# Side-chain chemistry at a nanobody interface with a plasmid stabilization protein

A surface that mixes aromatic and aliphatic side chains with charged and amide groups poses a chemical problem: a binder must cover the nonpolar parts without leaving the polar ones cut off from both water and a partner. Such a site, formed by helices and a strand, was the target here, on a plasmid stabilization system protein from the Patescibacteria group.

Target sequence: MKIIFHKNFEKQYKKFPDKTKQKVKERNILFGKDPYDPILNNHALNGKYMGYRSISITGDIRIIYKFLDKDTALFSEIGTHSDLYS

Starting nanobody (VHH): EVQLVESGGGVVQPGGSLRLSCAASGFTIDDYIMYWYRQAAGIERELIASIYLSLFTEYVDSVKGRFTISRDNSENTMYLQMNSLRAEDTGLYYCAAAEAYRGPGGRPSDIDYWGQGTLVTVSS

Structure prediction before any mutation:
Amino acid sequence: MKIIFHKNFEKQYKKFPDKTKQKVKERNILFGKDPYDPILNNHALNGKYMGYRSISITGDIRIIYKFLDKDTALFSEIGTHSDLYS
Amino acid sequence: EVQLVESGGGVVQPGGSLRLSCAASGFTIDDYIMYWYRQAAGIERELIASIYLSLFTEYVDSVKGRFTISRDNSENTMYLQMNSLRAEDTGLYYCAAAEAYRGPGGRPSDIDYWGQGTLVTVSS
């Protein structure tokens, strides 16, 4: 699985503490191997994010992403639930 | 058939800059964690920087703010931009690669592929 990062994702990611950044790296490694691993809680989104999917990082921190094709994912946003849905 | 070939080492004055390259062949670097190690005389190899994908970079404290690791997937090549070089940066610089799924890595025993090294000498 190939992962591409949107500029917005990169800006949001850089603001997190180092401990959270390490967890994001671990979940990206897992996503690359198996995007549907149960730990990721991978699911489709509705409303504001129709056409996108979510994976869980730690606590209430989520990545919002979409598949560009069968083997490529675009990671669009990362944040807490309140950050992403406010 | 797998090779990592470092280049760009040389002699430079303190405060100077060098850019190291690590060209990979026999595999694509896309799914690998790529590393730079260095080895001063009489010391074990030290991990100094790593990169996974375009985003996940890590540095040892002694090089933070001075060195920048990067990669170019179209050239299958990793780079290390070294600025504000100091005498203690002198050593053999190795690139290394490990599959990401083996865990966070960073120990020499976790490495799948090693380069042969390029020498950096910082002297006045």

All structures and binding outcomes described here came from a model, and none was measured. Residues are numbered sequentially along each chain, without an antibody numbering scheme.

In the starting nanobody, CDR2 placed Leu53 against target Ile3 and Phe5, Leu55 and Phe56 on an aromatic patch around target Phe5 and Tyr13, and Tyr52 and Glu58 beside target Lys25. From CDR3, Ala100 and Tyr101 reached target Ile29 and Lys33, respectively. Each variant introduced swaps into the template, meaning the best nanobody so far, and was compared with it.

## The CDR2 and CDR3 contacts

The first variant, L55A+A100E+Y101S, was predicted to destabilize the complex greatly. Binder Leu55 had lain against target Phe5, Phe9, Glu10 and Tyr13, while Ala100 and Tyr101 had met target Ile29 and Lys33. The model could not place the variant reliably. Lost nonpolar surface and a new charge beside an isoleucine were both plausible causes.

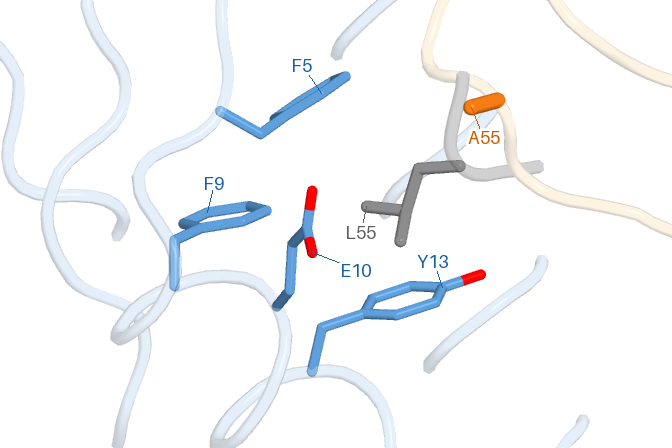
L55A laid onto the template's pose, with the old side chain gray, the new one orange, and target Phe5, Phe9, Glu10 and Tyr13 blue. The close-ups each come from a single predicted structure, whose polar contacts are dashed; a bond that most other predictions lack is treated as absent in the text.

S54T left the predicted stability essentially unchanged and was not retained. Binder Ser54 had grazed target Phe5 and Glu10, and threonine grazed only Phe5. At such a peripheral position, adding a methyl group while keeping the hydroxyl apparently mattered little.

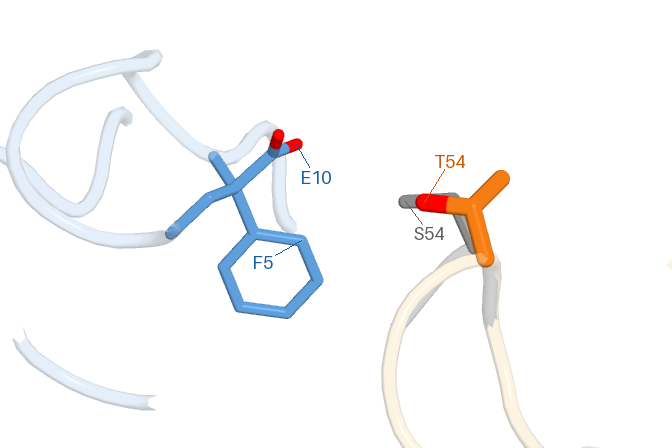
S54T beside target Phe5 and Glu10.

For Y52Q+F56Q+Y101F, the prediction was a large destabilization. Binder Tyr52 had covered target Lys25 and Ile29, and Phe56 had nestled among target Phe5, Tyr13, Val24, Lys25 and Asn28. No dependable binding geometry emerged. Flexible, polar glutamines were probably poor substitutes for these rings, although their effect could not be separated from the loss of the hydroxyl on binder Tyr101.

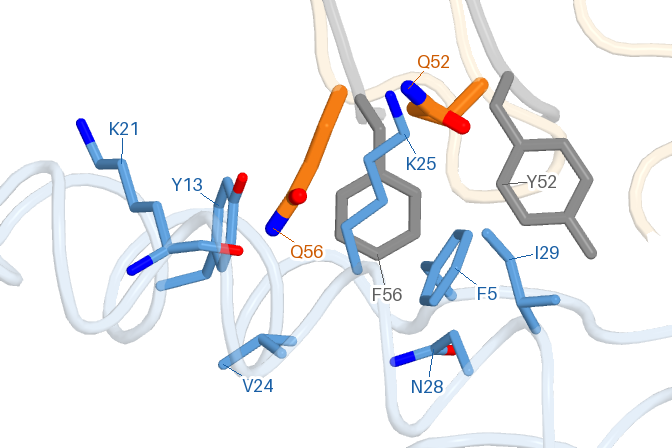
F56Q and Y52Q overlaid on the template's pose, near target Phe5, Tyr13, Lys25, Asn28 and Ile29.

## CDR3 and the target helix

P104S was predicted to stabilize the complex, and this variant became the template. Binder Pro104 had made no persistent contact with the target, whereas serine brushed target Lys25 and Ile29. Such light contact hardly explained the gain. Removing proline's backbone constraint may have let CDR3 settle more comfortably against the helix.

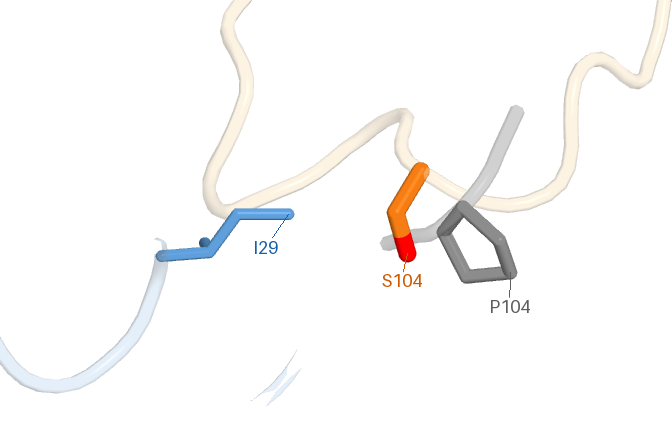
P104S with target Ile29.

A100M destabilized the modelled complex and was discarded. Both alanine and methionine rested on target Ile29, so the longer side chain found no additional partner. It may have crowded the loop, or given up flexibility without a compensating gain.

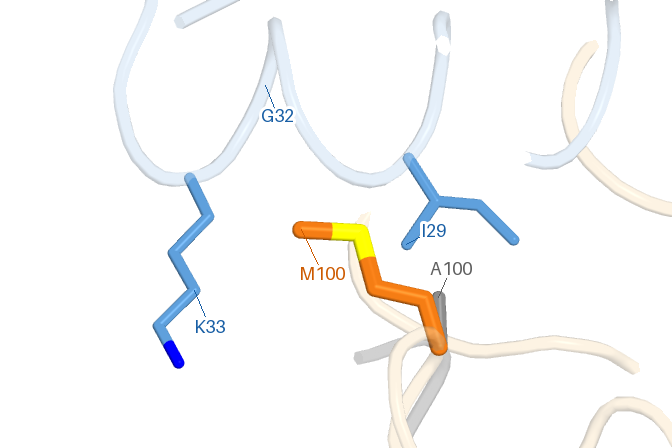
A100M near target Ile29, Gly32 and Lys33.

The combination S54T+A100V+Y101F was also predicted to destabilize the complex. The partners stayed the same: binder residue 54 skimmed target Phe5, residue 100 met target Ile29, and the ring at 101 lay on target Ile29 and Lys33. The contacts therefore offered no explanation. Since S54T had been neutral earlier, the bulkier valine or the missing tyrosine hydroxyl seemed the likelier cause.

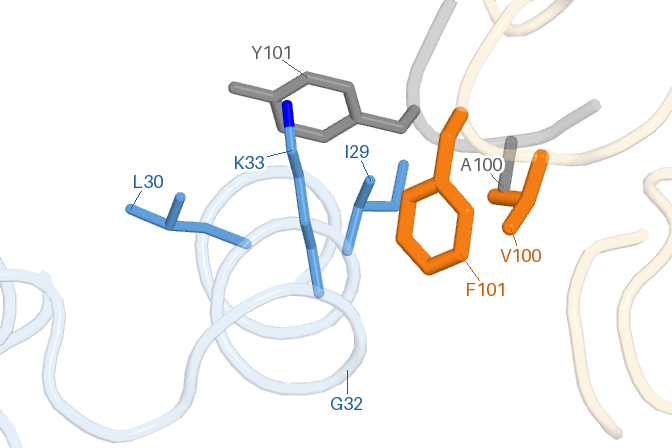
Y101F and A100V alongside target Ile29, Leu30, Gly32 and Lys33.

## CDR2 and the aromatic patch

With Y52S+L55I+E58D, the complex was predicted to be severely destabilized. No reliable pose was obtained. Serine removed the ring that had covered target Lys25 and Ile29, isoleucine altered the branching at the aromatic patch, and aspartate shortened the acid that had formed a salt bridge with target Lys25. Losing the ring was the most drastic chemical change, but it was not tested alone.

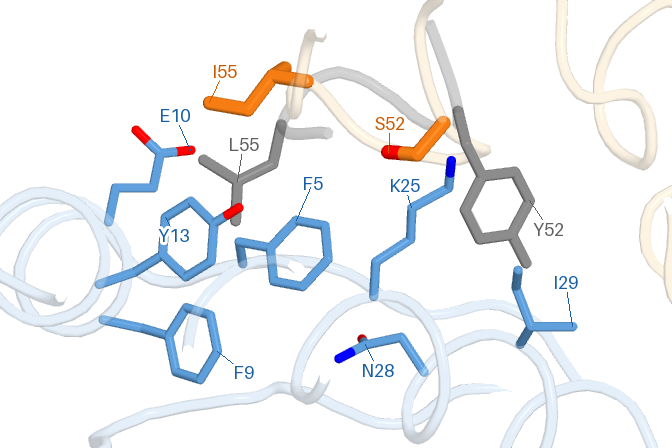
L55I and Y52S superposed on the template's pose, with target Phe5, Phe9, Tyr13, Lys25 and Ile29.

F56Y alone was predicted to destabilize the complex sharply. Binder Phe56 had been surrounded by target Phe5, Tyr13, Val24, Lys25 and Asn28, and the tyrosine variant could not be positioned with confidence. A hydroxyl is costly to bury unless it finds a hydrogen-bond partner, and this template may not have offered a suitable geometry.

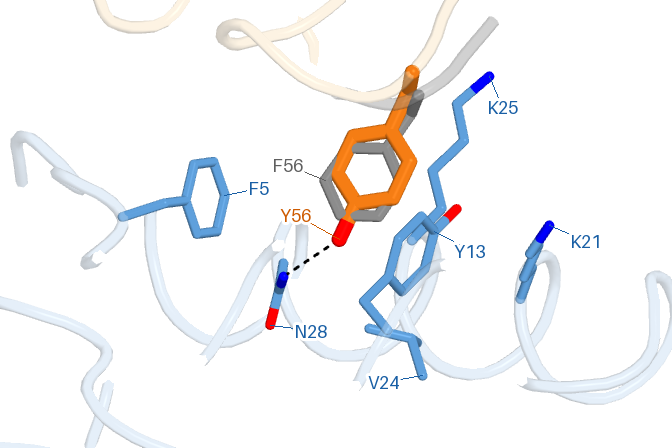
F56Y among target Phe5, Tyr13, Val24, Lys25 and Asn28.

S54T+L55I+E99Y was predicted to stabilize the complex, and all three swaps were carried forward. Binder Ile55 kept leucine's contacts with target Phe5, Phe9, Glu10 and Tyr13, and Thr54 lightly touched target Glu10 as well as Phe5. Binder Tyr99, like the glutamate before it, had no lasting target contact. Elsewhere, binder Tyr101 gained packing against target Gly32, while Ala100 loosened from target Ile29. This suggested a small shift of CDR3, but no single swap could be credited.

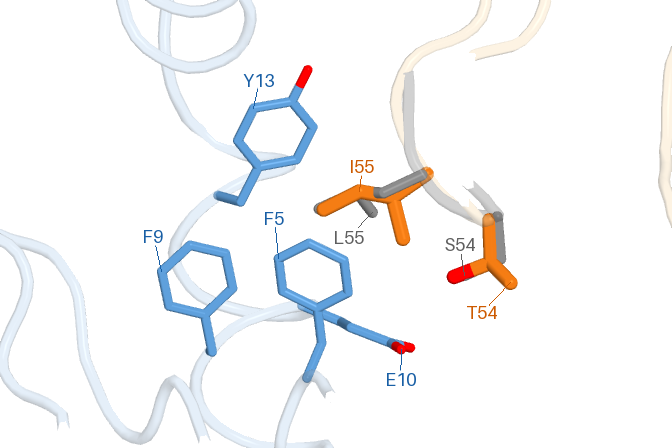
L55I and S54T beside target Phe5, Phe9, Glu10 and Tyr13.

## Target Lys25, Ile29 and their surroundings

Y52L+E58D+A98K produced a large predicted destabilization. Binder Tyr52 had by now spanned target Lys25, Asn28 and Ile29, and leucine no longer reached Asn28. Binder Asp58 preserved the salt bridge to target Lys25, and residue 98 made no steady target contact as either alanine or lysine. Reduced coverage of the helix was one possible cause, and disturbance of the nanobody by the new lysine was another.

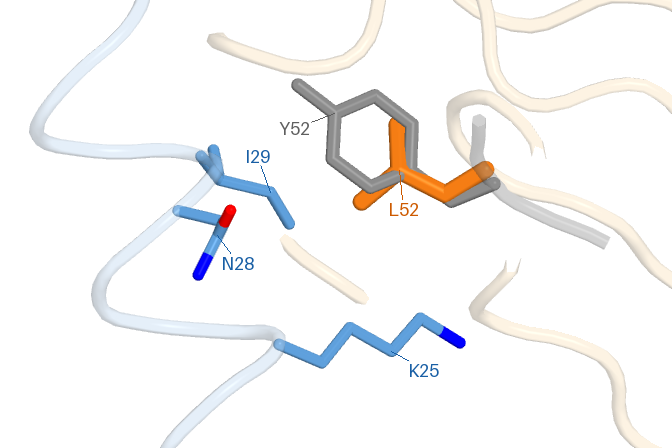
Y52L with target Lys25, Asn28 and Ile29.

On its own, E58D made no appreciable difference to predicted stability, so the template kept glutamate. Either acid paired with target Lys25, despite their difference in length. This pointed to Y52L, A98K or both as the source of the preceding loss.

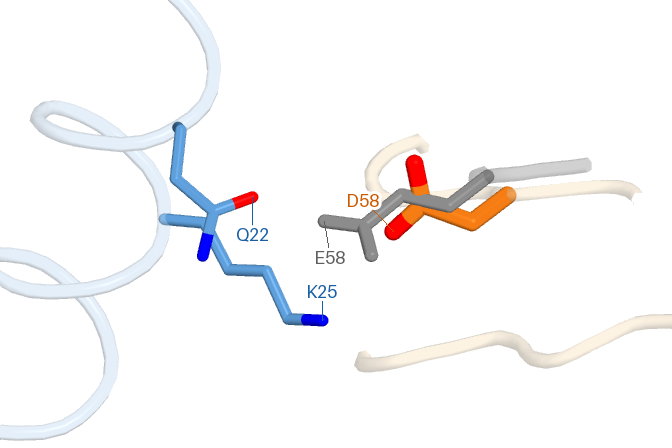
E58D near target Gln22 and Lys25.

The variant D30R+I33L+I55Q was predicted to destabilize the complex strongly, and its placement was uncertain. In the template's CDR1, Asp30 had lacked a regular target partner and Ile33 had only brushed target Ile29. Binder Ile55, in contrast, had sat against target Phe5, Phe9, Glu10 and Tyr13. A polar amide among those rings seemed the most likely liability, though the CDR1 swaps could have contributed.

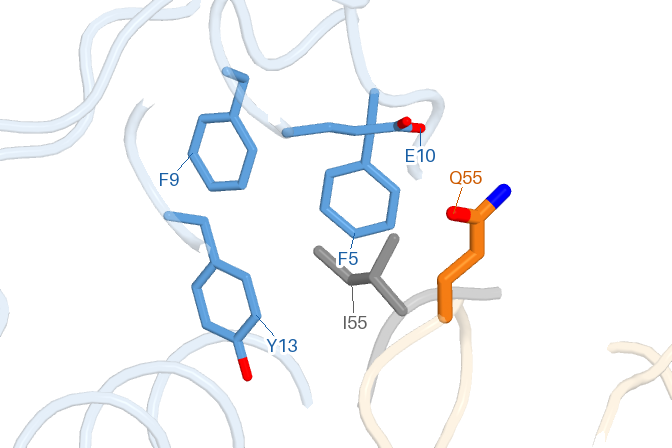
I55Q laid onto the template's pose beside target Phe5, Phe9, Glu10 and Tyr13.

The single swap Y101I greatly destabilized the computed complex. Binder Tyr101 had extended across target Ile29, Gly32 and Lys33, whereas isoleucine retained only Lys33. Glycine leaves a shallow spot on a helix that a flat ring can cover, and a shorter, branched side chain probably lacked the necessary reach and shape.

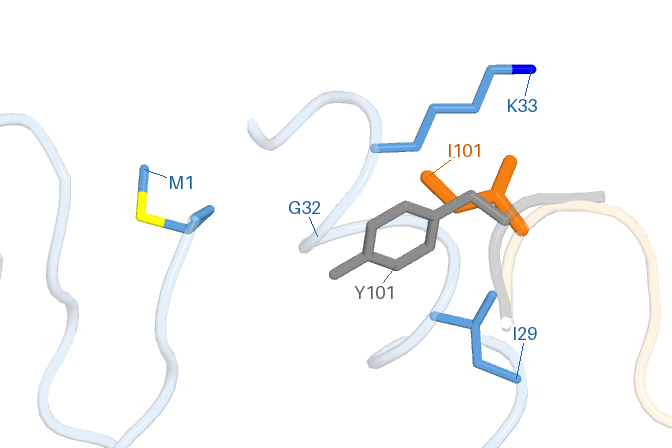
Y101I with target Met1, Ile29, Gly32 and Lys33.

Y52V+F56Y+A100V was predicted to destabilize the complex by a wide margin. The swaps removed the ring over target Lys25, Asn28 and Ile29, added a hydroxyl at the aromatic patch, and enlarged an alanine that had just reached target Ile29. Without a trustworthy pose, the loss could not be divided among them.

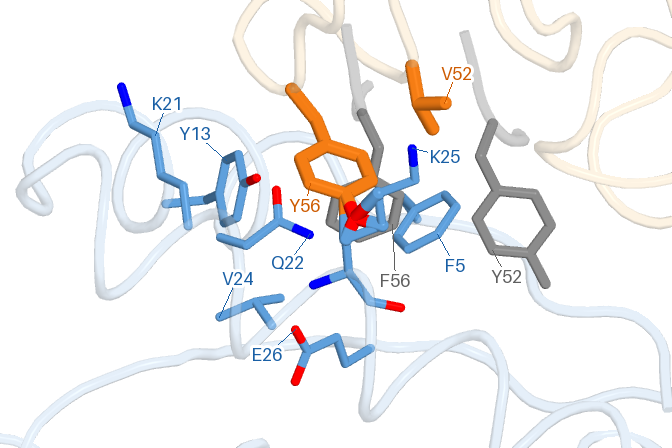
F56Y and Y52V with target Phe5, Tyr13, Val24 and Lys25.

For I33L+Y52E+F56L, the model again predicted severe destabilization and gave no well-defined arrangement. Binder Ile33 had been marginal to the interface, but Tyr52 and Phe56 had together covered the surface from target Phe5 to Ile29. Glutamate's possible attraction to target Lys25 and leucine's nonpolar character apparently could not make up for those rings.

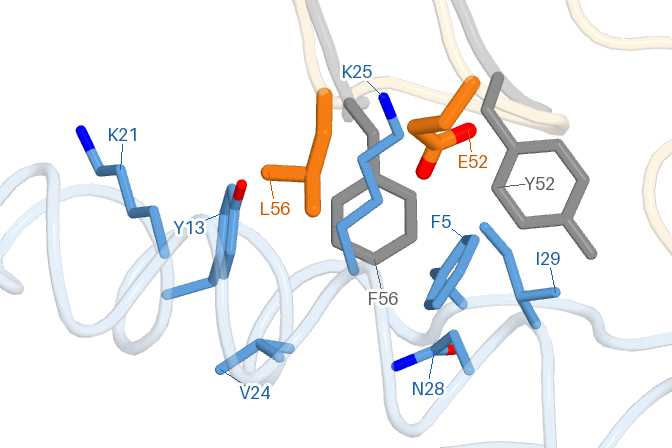
F56L and Y52E overlaid on the template's pose, near target Phe5, Tyr13, Lys25, Asn28 and Ile29.

## The surface between target Phe5 and Asn28

I29F+F56Y+E58D was predicted to stabilize the complex and became the template. Binder Tyr56 kept the packing against target Phe5, Tyr13, Val24, Lys25 and Asn28, and added a hydrogen bond to Asn28. Binder Asp58 no longer held the salt bridge to target Lys25. The nanobody's own residue 29, in CDR1, made no sustained target contact before or after.

The same F56Y swap had been strongly unfavorable alone on an earlier template, so its effect appeared to depend on context. The accompanying swaps, or those adopted in between, may have let CDR2 present the hydroxyl to target Asn28. The gain could be assigned only to the combination.

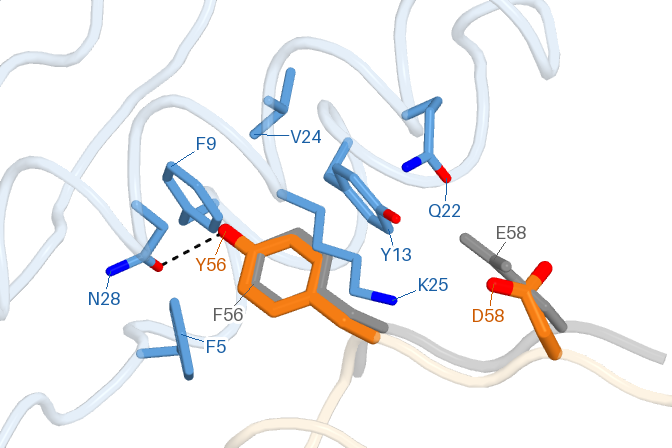
F56Y and E58D with target Phe5, Tyr13, Gln22, Lys25 and Asn28.

Y52L+L53Q+Y56F heavily destabilized the predicted complex. Binder Leu52 kept target Lys25 and Ile29 but lost Asn28, and Phe56 kept its packing but lost the hydrogen bond. Binder Gln53 remained against target Ile3 and Phe5 and formed its own hydrogen bond to target Asn28. That new bond evidently did not offset the combined changes, which included placing a polar group on a nonpolar stretch of strand.

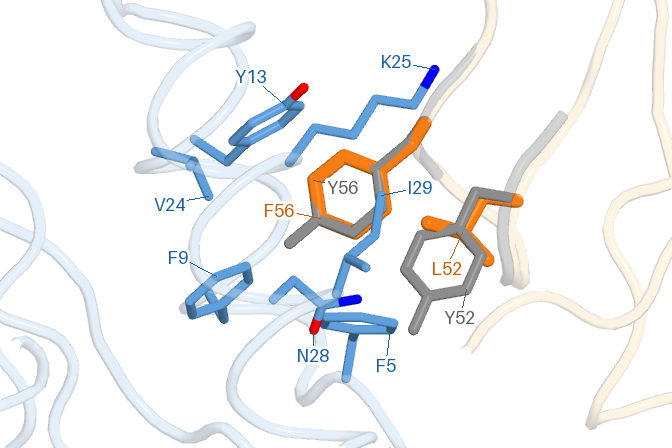
Y56F and Y52L near target Phe5, Tyr13, Lys25, Asn28 and Ile29.

The swaps Y52I+Y56D+Y101N were predicted to destabilize the complex greatly. Smaller side chains replaced the tyrosines that had lined the target helix from Val24 to Lys33, and the model found no convincing pose. Lost ring surface and a carboxylate in the largely nonpolar surroundings of binder position 56 were likely contributors.

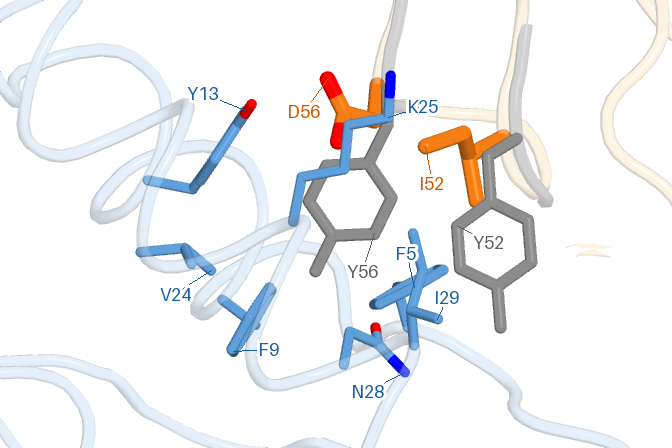
Y56D and Y52I superposed on the template's pose, with target Phe5, Tyr13, Val24, Asn28 and Ile29.

With I55W+D58H+Y101W, a large destabilization was predicted, and the template was kept. Binder Ile55 had fitted the aromatic patch and Tyr101 had covered target Ile29, Gly32 and Lys33, while binder Asp58 had no consistent partner. The variant's binding geometry was unresolved. One or both tryptophans may have been too bulky, although an effect of histidine could not be excluded.

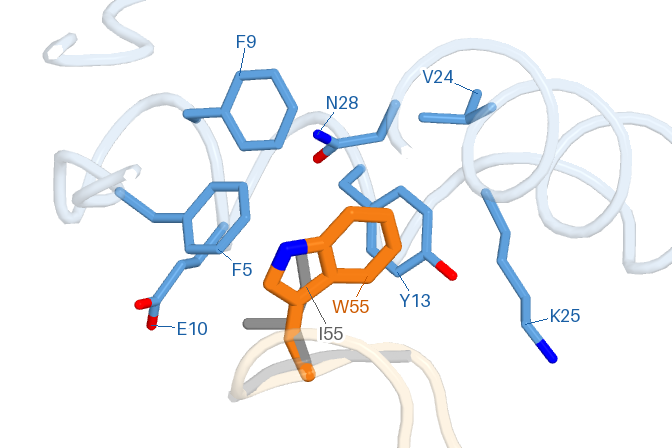
I55W laid onto the template's pose among target Phe5, Phe9, Glu10, Tyr13 and Asn28.

## The interface as a whole

The best design carried I29F+S54T+L55I+F56Y+E58D+E99Y+P104S. It was predicted to form a far more stable complex than the starting nanobody, and its interface was modelled with confidence.

Final sequence: EVQLVESGGGVVQPGGSLRLSCAASGFTFDDYIMYWYRQAAGIERELIASIYLTIYTDYVDSVKGRFTISRDNSENTMYLQMNSLRAEDTGLYYCAAAYAYRGSGGRPSDIDYWGQGTLVTVSS

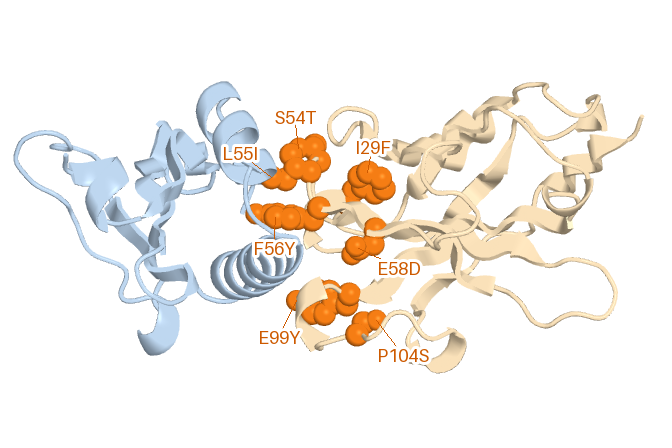
The whole final complex, with the target pale blue, the binder pale orange, and side chains that differ from the start as orange spheres.

The predictions favored an interface carried by binder positions 52, 53, 55, 56 and 101. Medium-sized aliphatic side chains suited the strand and aromatic patch, with leucine at 53 on target Ile3 and Phe5, and isoleucine or leucine at 55 against target Phe5, Phe9, Glu10 and Tyr13. Rings suited the adjoining helix, with tyrosine at 52 over target Lys25, Asn28 and Ile29, and tyrosine at 101 over target Ile29, Gly32 and Lys33. Binder position 56 also called for a ring: phenylalanine, or tyrosine in a setting where it could hydrogen-bond to target Asn28.

Around this core, the predictions preferred serine to proline at binder position 104 and alanine to methionine at 100, while the salt bridge to target Lys25 appeared dispensable. They disfavored replacing the ring at 101 with isoleucine. On the less direct evidence of combined swaps, they also argued against removing the rings at 52 and 56, introducing amides or charges at the CDR2 packing positions, and making residue 55 much smaller or larger.